The binder covers a stretch of β-sheet and the neighboring loops on a DUF1934 domain-containing protein from Ruminococcus sp., a surface with both hydrophobic and polar side chains. The binder itself is a helical miniprotein of 72 residues. All structures and binding effects here are computed, and only experiments could confirm them.

Target: MKENVIIRMFSVQYENGEKTESELLTEGFFRKKGNLVNISYSDTEATGFEGSETSVTVRKDEYASIIRKGTSNSNLILERDKKHHCYYSTPFGGMNIGIFTHAIRNELTDDGGTLYMKYTVDINSAFVSDNEIELTITPKI

Starting binder: PSPEEVERLAEELKEEFAPYRRLFSDEFFDELARFLAEDALENGDLEGAKRKMFAIVKIVAFFSGQTPPPPQ

The two are predicted to dock like this:
């Protein structure tokens, strides 16, 4: 199976009145079946997670997951108007990452489009940042 | 290790890892630096403590949708 889309991931982090932007442009796979969308790409040195594969799953405006597997394994679960936790045991104590999702706007069609997600991150209930991710999916020519 | 040694090394770690500070709450970043300073002094292995810090940086960068910078 060969890549059929260009994926642009644009991320913004807001904290302490500061804004930090990050952008990734890569080739990948896009499939839409009913209300379920699957997007995937191989991580590279440019993503900072070389040796991994990233998969995005979206259902309507309700739920999204961003899952990285391989040399790095992480699950970002975004459920509209709800909070999810991911727990890490470290030698220094527990790190409980909280993700509260404010919005998911899914404007993906069979021809691609955009997916927007807005969420707040905390660590052990202490605020880190407000975050936005916009995926733009364009068919390869 | 003495409290003074831990404090000095923790400040050095916070300066070195300042580019990643935005990925953490301020309290967690300060606590992490202190714990890693103690770890480095107890084990005699500063590079091991830095590797542990970069591993945590990669985790928090993922959740913020950010590309982790390469280690210095």
């Amino acid at each position: 199976m060969k890549e059929n889309v260009i994926i642009r991931m644009f991320s913004v982090q807001y904290e302490n009145g500061e804004k930090t932007e990050s952008e990734l442009l890569t080739e990948g796979f896009f499939r839409k079946k009913g209300n379920l969308v699957n997007i995937s790409y191989s991580d590279t040195e440019a993503t900072g997670f070389e040796g991994s594969e990233t998969s995005v799953t979206v259902r309507k405006d309700e739920y999204a997951s961003i899952i990285r597997k391989g040399t790095s394994n992480s699950n970002l679960i975004l459920e509209r108007d709800k909070k999810h936790h991911c727990y890490y045991s470290t030698p220094f104590g527990g790190m409980n990452i909280g993700i509260f999702t404010h919005a998911i706007r899914n404007e993906l069609t069979d021809d691609g489009g955009t997916l927007y997600m807005k969420y707040t991150v905390d660590i052990n209930s202490a605020f880190v940042s407000d975050n936005e991710i916009e995926l733009t999916i364009t068919p390869k020519i | 290790p003495s409290p003074e040694e831990v404090e000095r090394l923790a400040e050095e770690l916070k300066e070195e890892f300042a580019p990643y500070r935005r990925l953490f709450s301020d309290e967690f970043f300060d606590e992490l630096a202190r714990f890693l300073a103690e770890d480095a002094l107890e084990n005699g292995d500063l590079e091991g403590a830095k590797r542990k810090m970069f591993a945590i940086v990669k985790i928090v960068a993922f959740f913020s949708g950010q590309t982790p910078p390469p280690p210095q």

Each round mutates the running best, initially the starting binder, and is compared with it.

## Round 1: Ile56Asp+Gln66Arg

What happens when the binder gains charges in helix 3 and the loop after it?

Prediction: The pair ranks far worse, with no reliable bound structure. Ile56 originally packs against target Phe92 and Met95, while Gln66 only grazes the target. Burying aspartate in that hydrophobic patch is probably costly, though either mutation could be responsible.

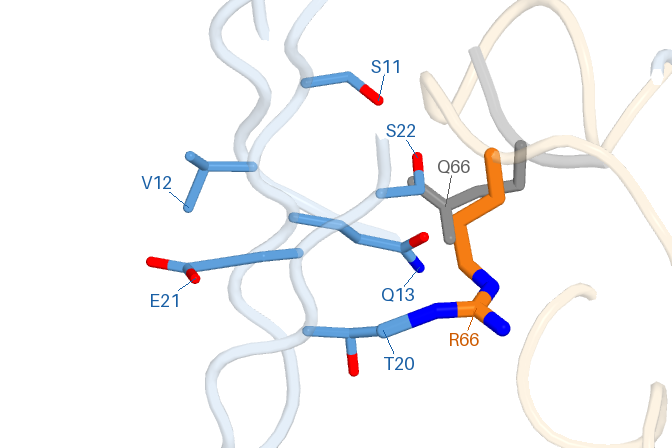
Gln66Arg near target Ser11, Gln13 and Thr20, with the old side chain gray, the new one orange and target residues blue. The close-ups each come from a single predicted structure, whose polar contacts are dashed; the discussion ignores those that don't recur across predictions.

## Round 2: Phe24Trp+Thr67Asn

How do a larger ring and an amide fare in two binder loops?

Prediction: Binding is expected to be much weaker. Position 24 stays marginal to the interface, and Asn67 keeps threonine's contact with target Thr47. Elsewhere, binder Arg22 gains a salt bridge to target Glu18 but loses a hydrogen bond to Gln13, and binder Ser25 and Val60 lose packing. Neither mutation can be singled out.

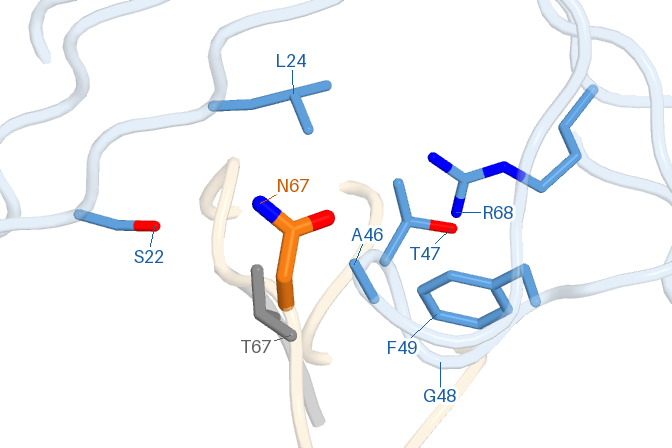
Thr67Asn near target Ala46, Thr47 and Gly48.

## Round 3: Leu23Phe

What does an aromatic ring do in helix 1?

Prediction: Leu23Phe is favored and becomes the running best. Leucine hardly reaches the target, whereas phenylalanine packs against target Gln13, plausibly because its broad ring spans the gap. Binder Thr67 also gains a hydrogen bond, although Ile59 and Pro68 each lose some packing.

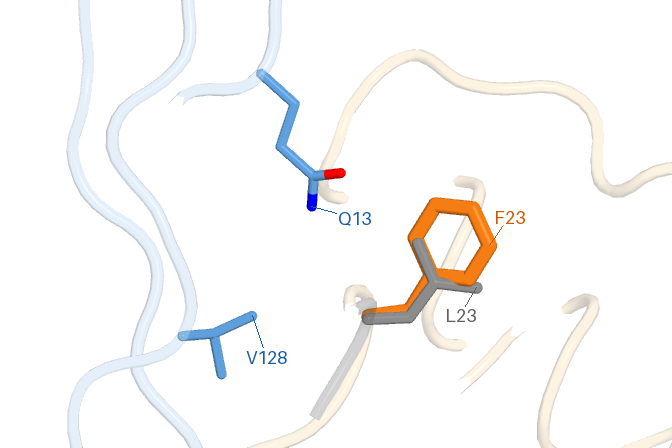
Leu23Phe beside target Gln13 and Val128.

## Round 4: Phe62Asp

How does an acid compare with a ring in helix 3?

Prediction: Phe62Asp is expected to reduce affinity. Phenylalanine lies against target Ile66, Arg68, Ser74, Asn75 and Leu76. Aspartate instead touches Phe49, forms a salt bridge with Arg68 and hydrogen-bonds to Ser74. These bonds may not repay the cost of stripping water from its charge.

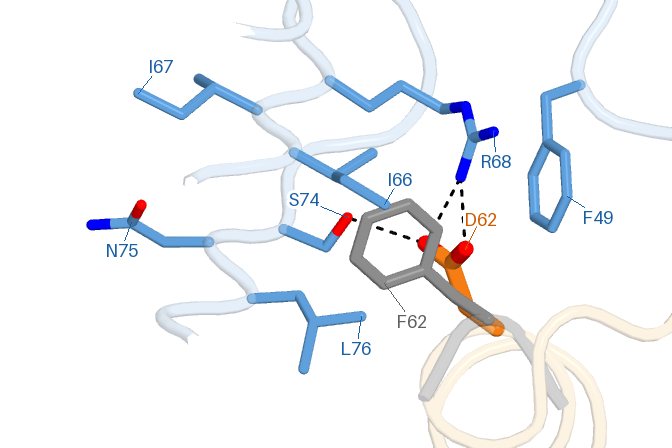
Phe62Asp near target Phe49, Arg68, Ser74 and Leu76.

## Round 5: Phe62Gly+Phe63Ala

What if two adjacent rings in helix 3 give way to the smallest residues?

Prediction: This pair is predicted to bind more tightly and is carried forward. Gly62 makes little contact. Ala63 gives up most of phenylalanine's packing, including target Leu76 and Tyr88, but keeps Ile97 and the backbone hydrogen bond to Tyr119.

Meanwhile, binder Lys52, Ile56 and Ile59 gain contacts with target Phe92, Thr90 and Met95, respectively. Less bulk may let the helix settle better, although the credit belongs to the pair. Losing the ring at 62 therefore need not explain aspartate's result.

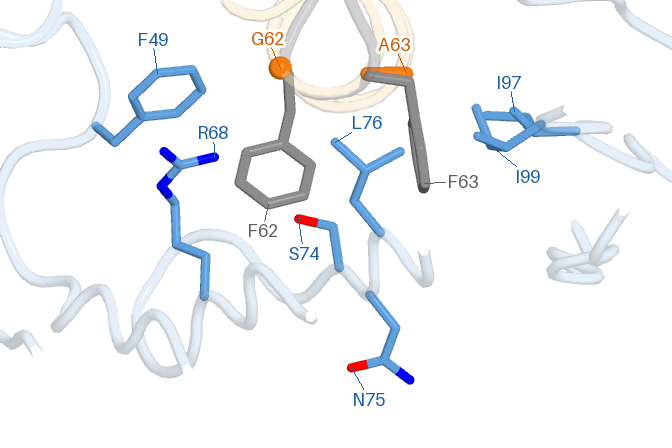
Phe62Gly+Phe63Ala near target Arg68, Leu76 and Ile97.

## Round 6: Thr67Arg

Does a long, positive side chain matter in the binder's tail?

Prediction: The ranking is about the same, so Thr67 stays. Both residues pack against target Thr47, and a hydrogen bond moves from its backbone to that of Ala46, apparently an even trade.

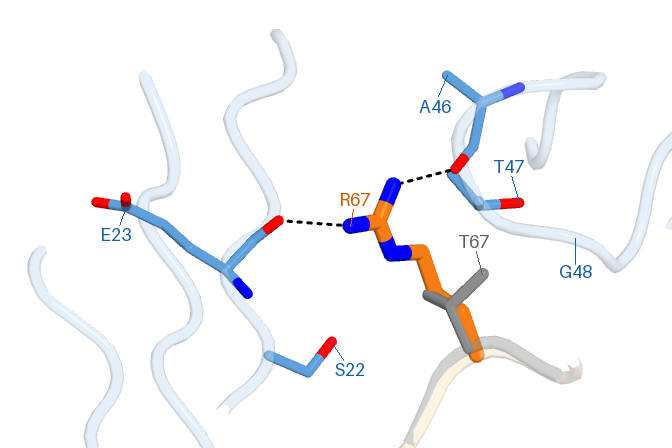
Thr67Arg beside target Ala46 and Thr47.

## Round 7: Leu36Met+Gly65Leu

How does methionine in helix 2 combine with leucine just beyond helix 3?

Prediction: The calculation strongly disfavors the pair. Met36 loses leucine's light touch on target Phe92. Leu65 packs against target Ile66, Leu76, Tyr119 and Ile133, but glycine's backbone hydrogen bond to Ser11 disappears. Binder contacts around target Phe92 and Gln13 also rearrange. The loop may need glycine's flexibility, though the mutations are not tested separately.

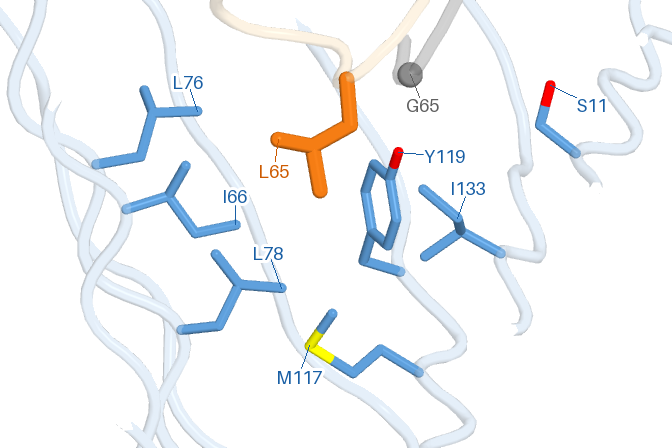
Gly65Leu near target Ser11, Leu76, Tyr119 and Ile133.

## Round 8: Phe35Pro

What follows from placing proline within helix 2?

Prediction: Phe35Pro is expected to enhance affinity and joins the running best. Both residues pack against target Phe92. Binder Phe28 now reaches target Gly94, and binder Ser64 gains a hydrogen bond to Asn131. Proline usually disrupts helices, but here a bend or reduced bulk may improve the fit.

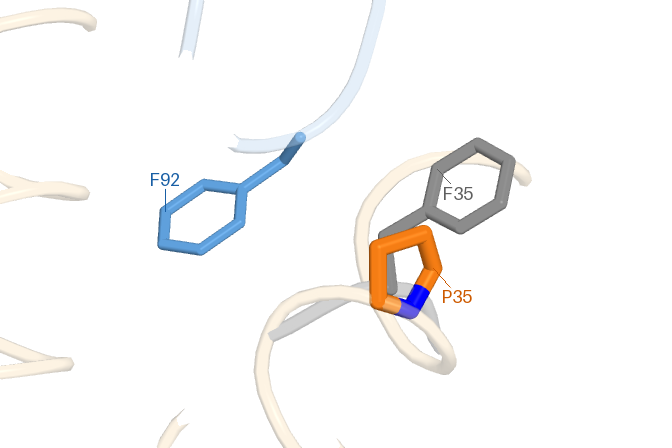
Phe35Pro beside target Phe92.

## Round 9: Ile59Leu

Can one isomer stand in for another in helix 3?

Prediction: Ile59Leu ranks worse. Both pack against target Tyr88 and Met95, so the direct contacts offer no explanation. Different branching may shift the binder: despite gains elsewhere, its Phe23, Phe28 and Lys52 lose contact with target Gln13, Gly94 and Pro91, respectively.

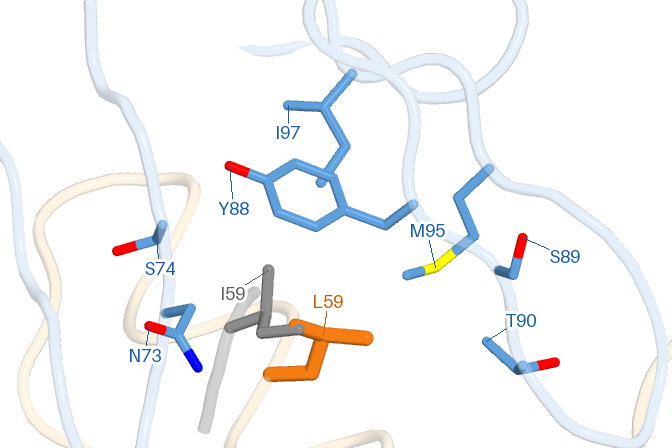
Ile59Leu near target Tyr88, Met95 and Ile97.

## Round 10: Ala63Trp

What does the largest side chain do near the end of helix 3?

Prediction: Ala63Trp is heavily disfavored, and its placement on the target is uncertain. Alanine sits against target Ile97 with its backbone bonded to Tyr119. The starting binder accommodates phenylalanine here, but tryptophan is probably too bulky for the present fit.

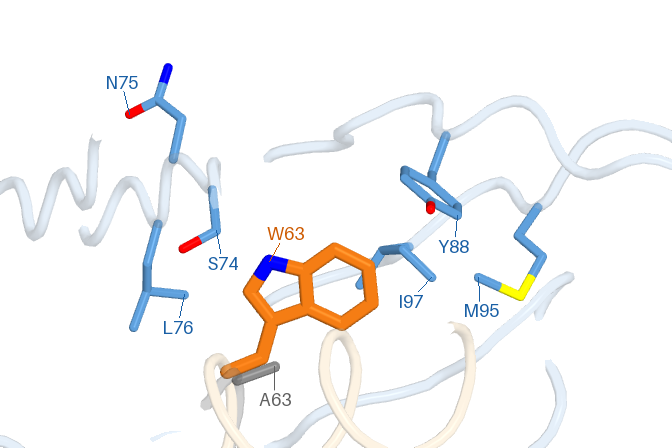
Ala63Trp near target Leu76, Tyr88 and Ile97.

## Round 11: Arg22Gln

How much does this positive charge in helix 1 matter?

Prediction: Expected affinity is essentially unchanged, and Arg22 remains. Glutamine keeps the hydrogen bonds to target Gln13 and the packing on Glu15. It adds a bond to Thr20, while binder Gln66 loses one to target Ser11. Hydrogen bonding seems more important here than charge.

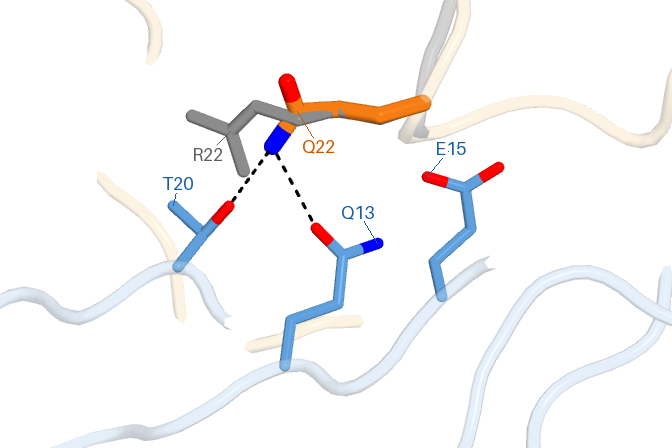
Arg22Gln beside target Gln13, Glu15 and Thr20.

## Round 12: Met53Trp+Lys58Asn

What if one helix 3 residue grows while another shortens?

Prediction: The pair is predicted to bind more weakly. Position 53 still only brushes target Phe92, and position 58 still packs against Phe49. Binder Phe23, Phe28 and Ser64 each lose a contact, suggesting a shift that cannot be assigned to either mutation.

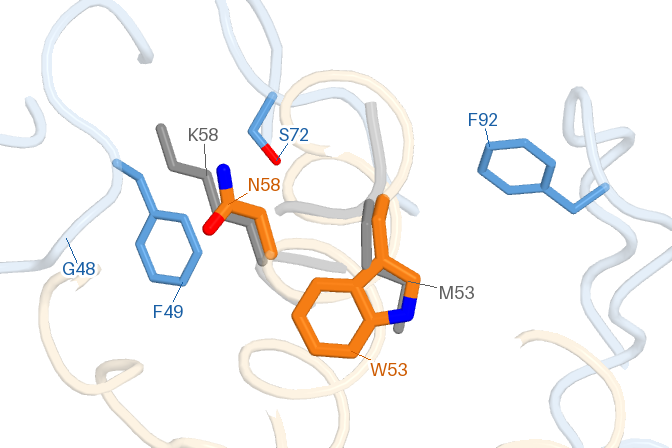
Met53Trp+Lys58Asn near target Phe49 and Phe92.

## Round 13: Leu32Gln+Ile59Asn

How do amides fare in place of hydrocarbon side chains in helices 2 and 3?

Prediction: This design ranks far worse. Leu32 packs against target Phe92, and Ile59 against Tyr88 and Met95, while their replacements scarcely reach the target. Polar groups probably suit this oily patch poorly, though their separate costs are unknown.

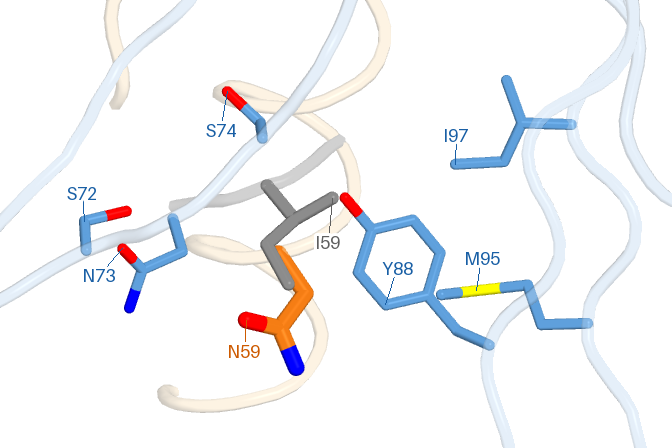
Ile59Asn near target Tyr88, Met95 and Ile97.

## Round 14: Lys52Leu+Ser64Met

And what if two polar residues in helix 3 become hydrophobic?

Prediction: A large drop in affinity is expected. Leu52 keeps lysine's contact with target Pro91 but loses Phe92. Ser64 hydrogen-bonds to target Gln13, Ser129 and Asn131, whereas methionine only packs, against Gln13, Val121, Val128 and Asn131. Losing that polar network is a plausible cause, though Lys52Leu may contribute.

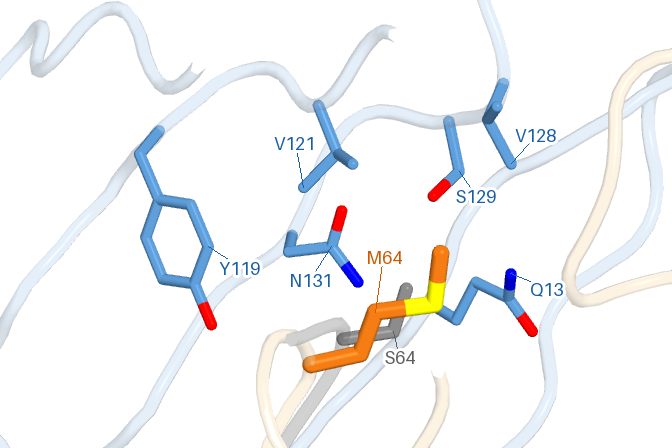
Ser64Met near target Gln13, Ser129 and Asn131.

## Round 15: Phe24Thr

What does a small polar residue do in the loop after helix 1?

Prediction: Phe24Thr is strongly disfavored. Both residues merely skim target Ile123 and Val128, which leaves the result unexplained. Binder Phe23, Phe28 and Lys52 lose contacts while others form, so Phe24 may support the binder's own shape. That would also fit the result with tryptophan in round 2.

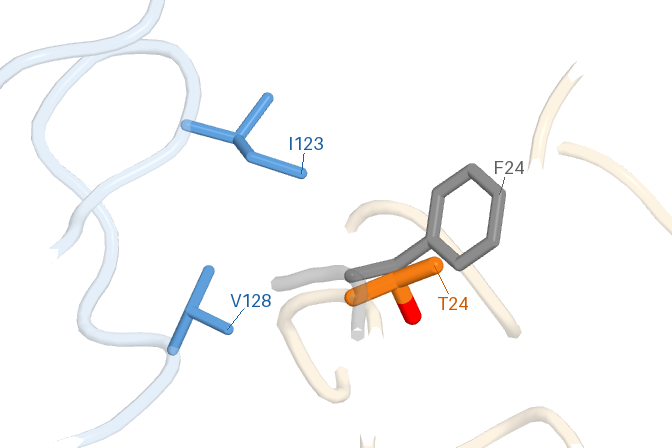
Phe24Thr beside target Ile123 and Val128.

## Round 16: Glu27Lys

Does reversing a charge in helix 2 make a difference?

Prediction: Glu27Lys ranks about level and is not kept. Glutamate just grazes target Ala126 and lysine makes no lasting contact, consistent with a position that mostly faces solvent.

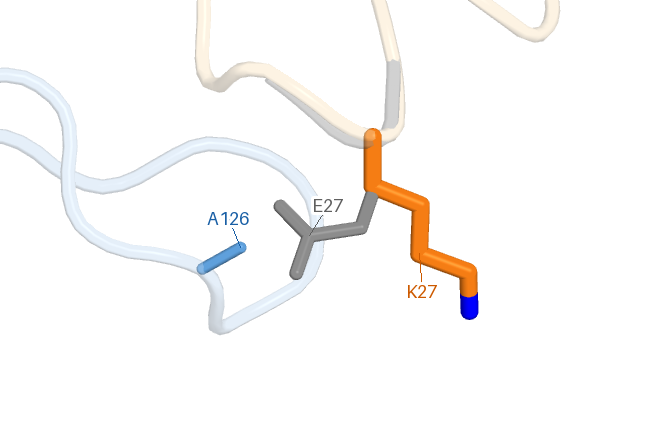
Glu27Lys near target Ala126.

## What the target wants

The overall best is the round 8 design, Leu23Phe+Phe35Pro+Phe62Gly+Phe63Ala. It ranks far better than the starting binder, and its interface is modelled with confidence.

Final binder: PSPEEVERLAEELKEEFAPYRRFFSDEFFDELARPLAEDALENGDLEGAKRKMFAIVKIVAGASGQTPPPPQ

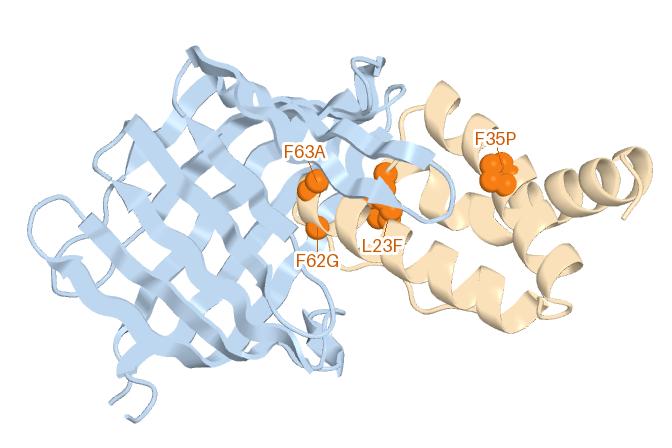
The final complex, with the target pale blue, the binder pale orange and side chains that differ from the start as orange spheres.

The predictions favor hydrophobic cover for target Tyr88, Phe92 and Met95, supplied by binder Phe28, Leu32, Pro35, Ile56, Ile59 and Val60. Shape counts too: isoleucine is preferred to leucine at 59, proline to phenylalanine at 35, and the small Gly62 and Ala63 together to two rings.

Along the target's polar strands, the favored design places Phe23 against target Gln13 and makes hydrogen bonds through binder position 22, Ser64 and the Gly65 backbone. Binder positions 22, 27 and 67 tolerate the changes of charge tried.

The calculations argue against aspartate at binder position 62, tryptophan at 63 and threonine in place of Phe24. On the less certain evidence of paired mutations, they also disfavor polar residues at 32, 56 and 59, and larger hydrophobic ones at 64 and 65.